How does a binder hold on to a helical surface where greasy and charged side chains lie next to each other? Hydrophobic groups pay off when buried, while burying a charge is costly unless it finds a partner. That was the problem posed to a nanobody by a co-chaperone DjlA N-terminal domain-containing protein from a Chitinophagales bacterium.

The target sequence: MEENYIPKTEQEAWVGILFSCMASDMKLQDIETDVFTQTITKKEIFKSVLILPVYRDIMFAHSKAGSKGLIDICKSKISIDYTKTLFAIACEIVFADGKEAYMEDDMLHYLADALQIIKADKEKIIEVIRIKNKGNKLVEM

The starting nanobody: DVQLQASGGGSVQAGGSLRLSCVASQNLPDFFLLGWYRQVPGSQRERVALIFFGFSFYAGSVEGRFTISRDNAKNSIYLQMNNLKPEDSAVYYCRAAIGGAYWGQGTQVTVSS

Modelled complex:
Amino acid sequence: MEENYIPKTEQEAWVGILFSCMASDMKLQDIETDVFTQTITKKEIFKSVLILPVYRDIMFAHSKAGSKGLIDICKSKISIDYTKTLFAIACEIVFADGKEAYMEDDMLHYLADALQIIKADKEKIIEVIRIKNKGNKLVEM
Amino acid sequence: DVQLQASGGGSVQAGGSLRLSCVASQNLPDFFLLGWYRQVPGSQRERVALIFFGFSFYAGSVEGRFTISRDNAKNSIYLQMNNLKPEDSAVYYCRAAIGGAYWGQGTQVTVSS
């Protein structure tokens, strides 16, 4: 008997959402996966959930439901006070390659809507990531 | 600081098999991204396999033929390569990553027609 995945804590739900954003194109690009692993190992919020059973369940749920499905499963566990914080972290992972952030990124739009983040805030957060990433163009010269 | 030592390359005929090994200087917890990459001269290095929390992911060109695995007790990562084709000829590298990346030295795989 297989059970449907439901995150046990808000921290698990954050991991589920961030993994879904990282894995949205199914290619698991190195730079996105590197930023994801740095995030889950360095940020205090994830320390209690950095264990095999949590990540096994999340990755299995993702294989069954896809990225948008897993976001839907996890979104109700996200405190309203932290929705924009989580969105900003997701943007850092999705735009980890340092190229210009795209306002039209499909997965990030889906996440913003799922977290009920208004358009103005979504656009401000993405713009900050775009500004932050502009410095990478100096290295490429 | 993690040091990686790759081995097991060599020459084989098409259809043959090889097993690559990569030994780490320390324990590699499940949250490390562990992978095998290959590079043909003049091309960019490409990932052929990744293992993360026990889940394996493969490049389409090797899926069904290559298997990545790990042995935590030996701090080792393996790549079993079956039904090898000439286009699999490359220098193969192992990688362990936790934000930053650590690379093994390359091991040459050459597949003859």
């Amino acid at each position: 008997m297989e059970e449907n995945y439901i995150p046990k804590t808000e921290q698990e739900a954050w991991v589920g959402i961030l993994f879904s954003c990282m894995a949205s194109d199914m290619k698991l690009q190195d730079i996105e996966t590197d930023v994801f692993t740095q995030t889950i190992t360095k940020k205090e919020i994830f320390k209690s959930v950095l264990i095999l059973p949590v990540y096994r369940d999340i990755m299995f749920a993702h294989s069954k439901a896809g990225s948008k499905g897993l976001i839907d499963i996890c979104k109700s566990k996200i405190s309203i006070d932290y929705t924009k914080t989580l969105f900003a972290i997701a943007c850092e992972i999705v735009f980890a390659d340092g190229k210009e952030a795209y306002m039209e990124d499909d997965m990030l739009h889906y996440l913003a809507d799922a977290l009920q983040i208004i358009k103005a805030d979504k656009e401000k957060i993405i713009e900050v990531i775009r500004i932050k990433n502009k410095g990478n163009k100096l290295v490429e010269m | 600081d993690v040091q990686l030592q790759a081995s097991g390359g060599g020459s084989v005929q098409a259809g043959g098999s090889l097993r690559l090994s990569c030994v780490a200087s320390q324990n590699l917890p499940d949250f490390f991204l562990l992978g095998w990459y290959r590079q043909v001269p003049g091309s960019q290095r490409e990932r052929v396999a990744l293992i993360f929390f026990g889940f394996s992911f493969y490049a389409g060109s090797v899926e069904g033929r290559f298997t990545i695995s790990r042995d935590n007790a030996k701090n080792s990562i393996y790549l079993q390569m079956n039904n090898l084709k000439p286009e699999d000829s490359a220098v193969y590298y192992c990688r362990a990553a936790i934000g930053g990346a650590y690379w093994g030295q390359g091991t040459q795989v050459t597949v003859s027609s």

Residues are numbered sequentially along each chain, not by an antibody scheme. All the structures and outcomes here were predicted by a model, and experiments might tell a different story.

At the start, the binder's CDR2 phenylalanines faced a patch around target F36, Y55 and M59, while its R47 and R95 reached the target's aspartates. That design served as the first lead.

## Trial 1: Positions 33 and 97

We began with L33T in CDR1 and A97F in CDR3. Binder L33 had rested on target T33 and T37, and A97 had only grazed target D34.

The pair was favored by the calculation and became the current lead. The new threonine made only light contact, F97 lay against target D34, and binder F31 shifted from target T41 toward I51, L52 and Y55. The ring may have filled empty space, but neither mutation can be credited alone.

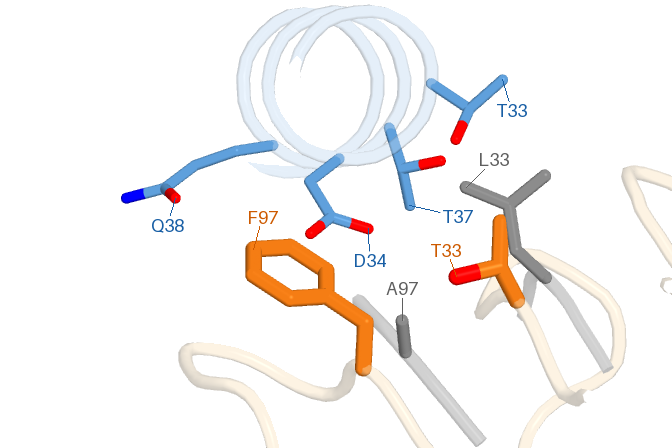
L33T and A97F near target T33, D34, T37 and Q38, with old side chains in gray, new ones in orange and target residues in blue. These views use one predicted model apiece and draw its polar contacts as dashes; the description keeps to bonds found in a majority of the models.

## Trial 2: Positions 31 and 52

Next came F31Y and F52L. Binder F31 lay along target L50, I51, L52 and Y55, while F52, in CDR2, nestled among target F19, M22, T33, F36 and M59.

This variant underperformed in silico. Y31 touched target T41 instead, and the leucine reached only target T33 and Y55. Leaving the hydrophobic cluster underfilled was a plausible cost, although the two changes were not separated.

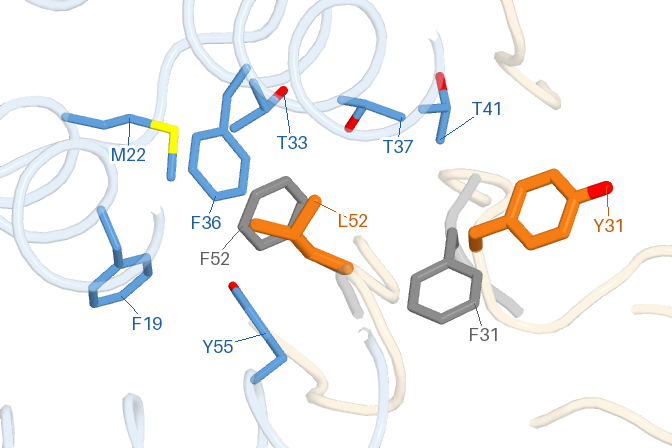
F52L and F31Y with target F19, M22, T33, F36, T41 and Y55.

## Trial 3: Position 95

R95N altered a CDR3 arginine that leaned on target D30 and formed a salt bridge with target D34.

The calculation strongly disfavored it, and no reliable binding arrangement emerged. Asparagine is short and neutral, so it probably could neither reach the aspartates nor offset their charge.

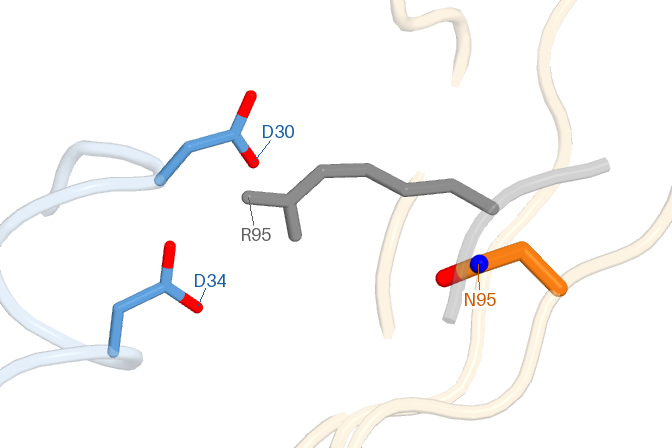
R95N beside target D30 and D34.

## Trial 4: Position 52

F52R put an arginine in place of the binder ring that contacted target F19, M22, T33, F36 and M59.

It underperformed badly in silico, and the model could not place the nanobody with confidence. A charge among those mostly nonpolar side chains would likely lose its water and gain little in return.

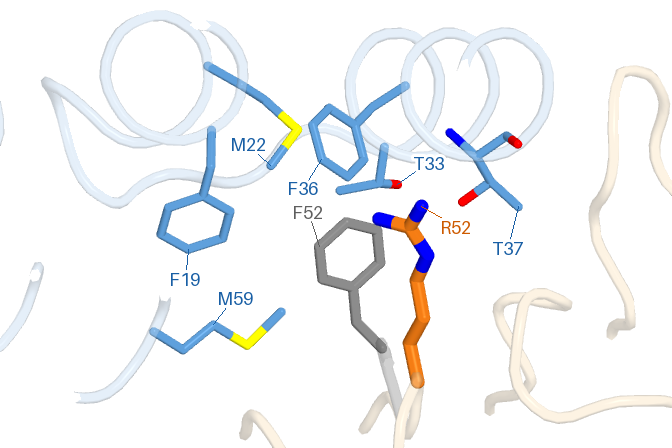
F52R, laid onto the earlier design's pose, with target F19, M22, F36 and M59.

## Trial 5: Positions 32, 52 and 95

Here F32T, F52Y and R95Q came together. Binder F32 touched target T41, F52 occupied the cluster around target F19, and R95 paired with target D34.

The combination was heavily disfavored by the calculation, leaving no trustworthy pose. Losing the arginine's charge could have been enough, as trial 3 suggested, so we cannot say whether position 52 would tolerate tyrosine.

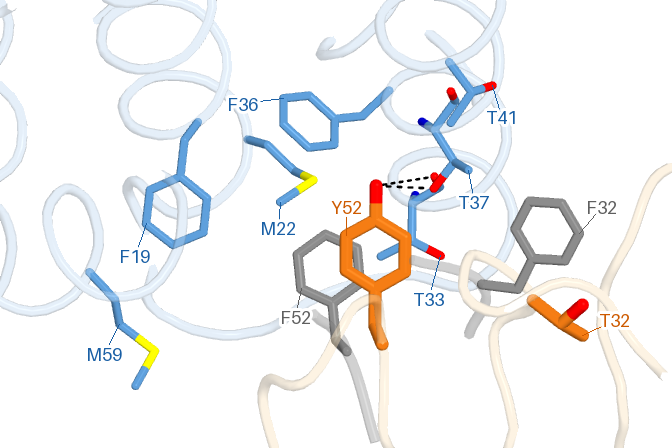
F52Y and F32T with target F19, M22, F36, T41 and M59.

## Trial 6: Position 97

F97L exchanged the binder ring lying against target D34 for a branched side chain.

Leucine underperformed phenylalanine in silico. It still touched target D34 and added T37, so the contacts alone did not explain the loss. Perhaps a flat ring covered this stretch of helix better.

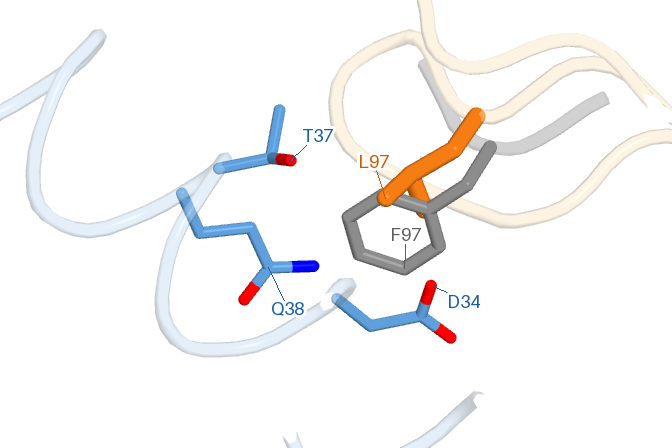
F97L next to target D34, T37 and Q38.

## Trial 7: Positions 52, 53 and 57

F52E, F53L and F57S all fell in CDR2. Binder F52 sat in its hydrophobic cluster, F53 contacted target F36, T37, I40 and Y55, and F57 covered target L28.

The calculation disfavored this set by a wide margin and found no convincing complex. Removing so much aromatic surface while adding a charge probably left the loop ill suited to the patch.

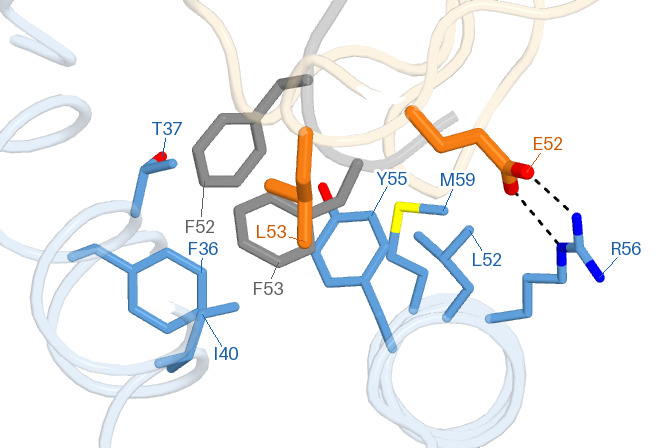
F53L and F52E with target F36, I40, Y55 and M59.

## Trial 8: Position 97

F97K brought a positive charge to the binder position whose ring rested on target D34.

In silico, it fell far short of the current lead. Yet K97 formed a salt bridge with target D34 and touched target D30. Meanwhile, binder Y37 lost its hydrogen bond to that D30, and binder F31 slipped off target L52 and Y55. The new ion pair apparently could not repay the lost ring and the disturbance around it.

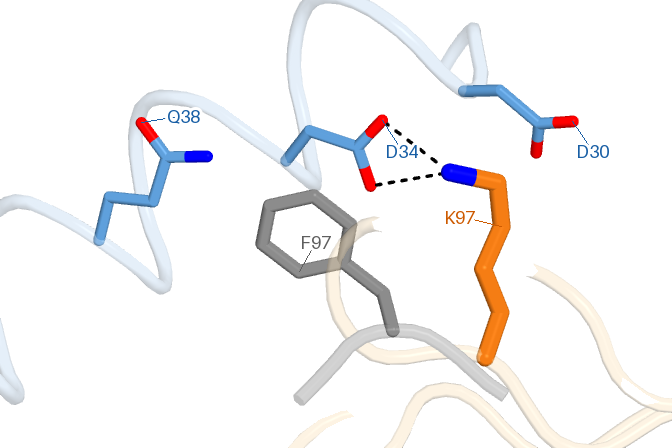
F97K near target D30, D34 and Q38.

## Trial 9: Positions 31, 53 and 55

This trial combined F31Y, F53W and F55V. Binder F31 lay along target L50, I51, L52 and Y55; F53 met target F36, T37, I40 and Y55; and F55 rested on target R56 and M59.

The variant outperformed the current lead in silico and replaced it. W53 kept the old ring's partners, extended to target T41, L50 and L52, and hydrogen-bonded to target T37. Y31 moved to target T41, and V55 retained M59. Tryptophan, with its broad ring and NH donor, seemed to take over surface that F31 had covered, though its contribution was not isolated.

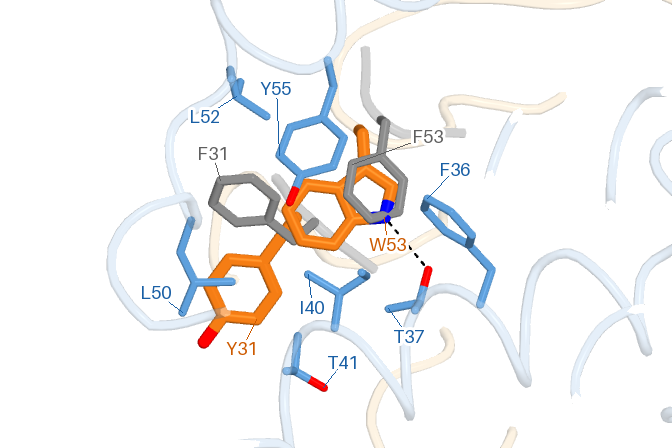
F53W and F31Y with target F36, T37, I40, T41, L50, L52 and Y55.

## Trial 10: Positions 30 and 57

D30E was paired with F57M. The binder's own D30, in CDR1, touched target L52, and F57 now spanned target L28 and M59.

The result was sharply disfavored by the calculation. E30 kept its contact, but M57 held only target L28, and binder R95 no longer leaned on target D30. A flexible methionine may have bridged the surface less well than a ring, though the glutamate could also have contributed.

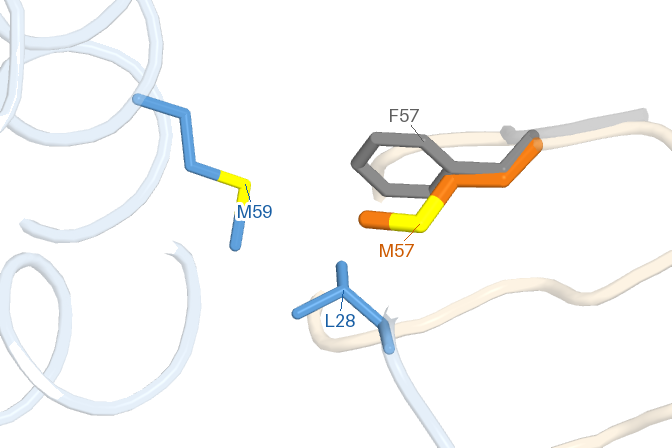
F57M beside target L28 and M59.

## Trial 11: Position 32

F32A trimmed a CDR1 ring that, in the current lead, had no persistent contact with the target.

The calculation favored it, and the mutation was carried forward. Alanine made no steady contact either, while binder V55 picked up target R56. The benefit was presumably indirect, perhaps through how the loop settled.

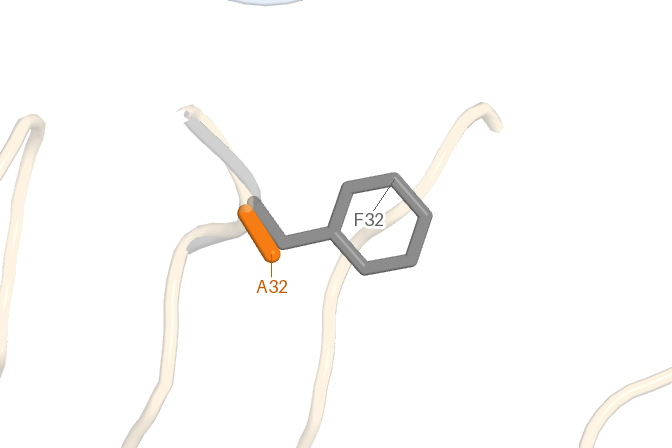
F32A, with no target residue close enough to be drawn.

## Trial 12: Positions 55 and 57

We then came to V55T and F57L. Binder V55 rested on target R56 and M59, and F57 on target L28 and M59.

Together they underperformed severely in silico. T55 kept only target M59 and L57 only target L28, while binder F52 lost target F19 and M59. Changes at the rim seemed to loosen the packing at the center.

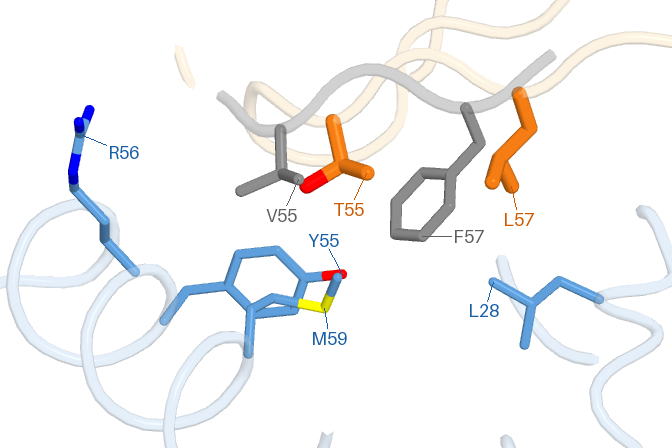
V55T and F57L with target L28, Y55, R56 and M59.

## Trial 13: Positions 30, 53 and 57

D30L, W53L and F57L introduced three leucines. Binder D30 touched target L52, W53 stretched from target F36 to Y55 and hydrogen-bonded to T37, and F57 joined target L28 and M59.

This design was strongly disfavored by the calculation. L53 reached target F36, I40, Y55 and M59 but made no hydrogen bond, and the other leucines merely brushed the target. Hydrophobicity evidently could not stand in for size and shape.

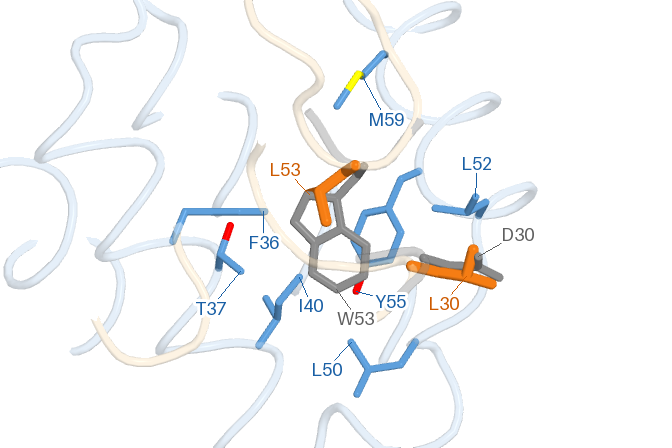
W53L and D30L with target F36, T37, I40, L50, L52 and Y55.

## Trial 14: Positions 53 and 57

W53F came with F57L. Again, binder W53 covered the surface from target F36 to Y55, and F57 lay on target L28 and M59.

The pair underperformed in silico, though less drastically than the previous variant. F53 gave up target T41, L50 and the T37 hydrogen bond, and L57 hardly reached target L28. Keeping a ring at 53 may have softened the loss, but this variant also retained binder D30.

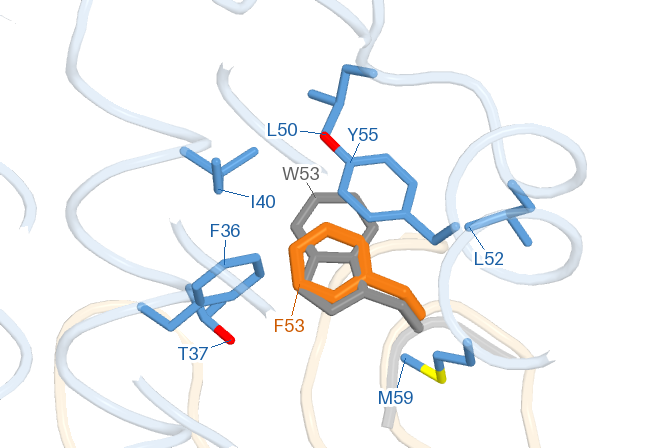
W53F with target F36, T37, I40, L50, L52 and Y55.

## Trial 15: Position 52

F52V shortened the binder side chain seated among target F19, M22, T33, F36 and M59.

The calculation disfavored it heavily, with no dependable pose. Valine is nonpolar but was probably too small to fill the space, suggesting that this site needed bulk as well.

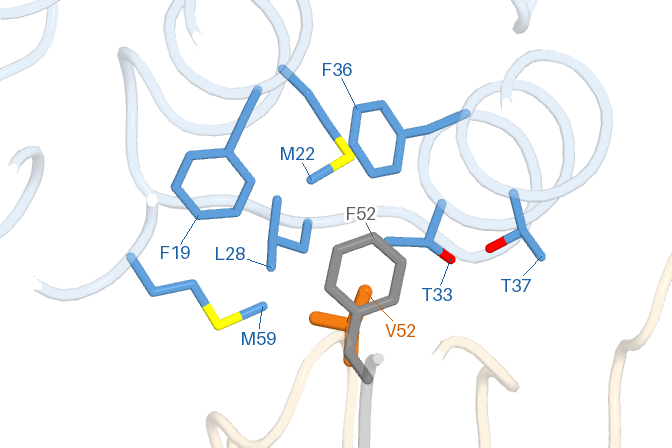
F52V with target F19, M22, T33, F36 and M59.

## What the predictions favor

The best design was the one from trial 11, carrying F31Y, F32A, L33T, F53W, F55V and A97F. It far outperformed the start in silico, with a confidently predicted interface.

Its sequence: DVQLQASGGGSVQAGGSLRLSCVASQNLPDYATLGWYRQVPGSQRERVALIFWGVSFYAGSVEGRFTISRDNAKNSIYLQMNNLKPEDSAVYYCRAFIGGAYWGQGTQVTVSS

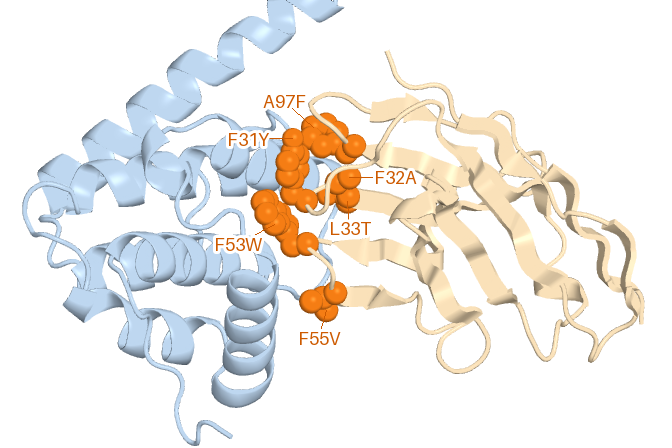
The whole final complex, with the target in pale blue, the binder in pale orange and side chains that differ from the start as orange spheres.

On the hydrophobic side, the predictions favor aromatic rings in the binder's CDR2: phenylalanine at 52 against target F19, M22 and F36, tryptophan at 53 with its hydrogen bond to target T37, and phenylalanine at 57 across target L28 and M59. The case for 53 and 57 rests on combined mutations. Small side chains can serve at binder 32, 33 and 55.

On the acidic side, they favor binder R95 paired with target D34, and F97 lying against target D34 and Q38. Framework Y37 and R47, never varied, engage target D30 in the model.

The changes to avoid, by these calculations, are shrinking or charging position 52, neutralizing 95, and trading the ring at 97 for leucine or lysine, even when a new salt bridge is on offer.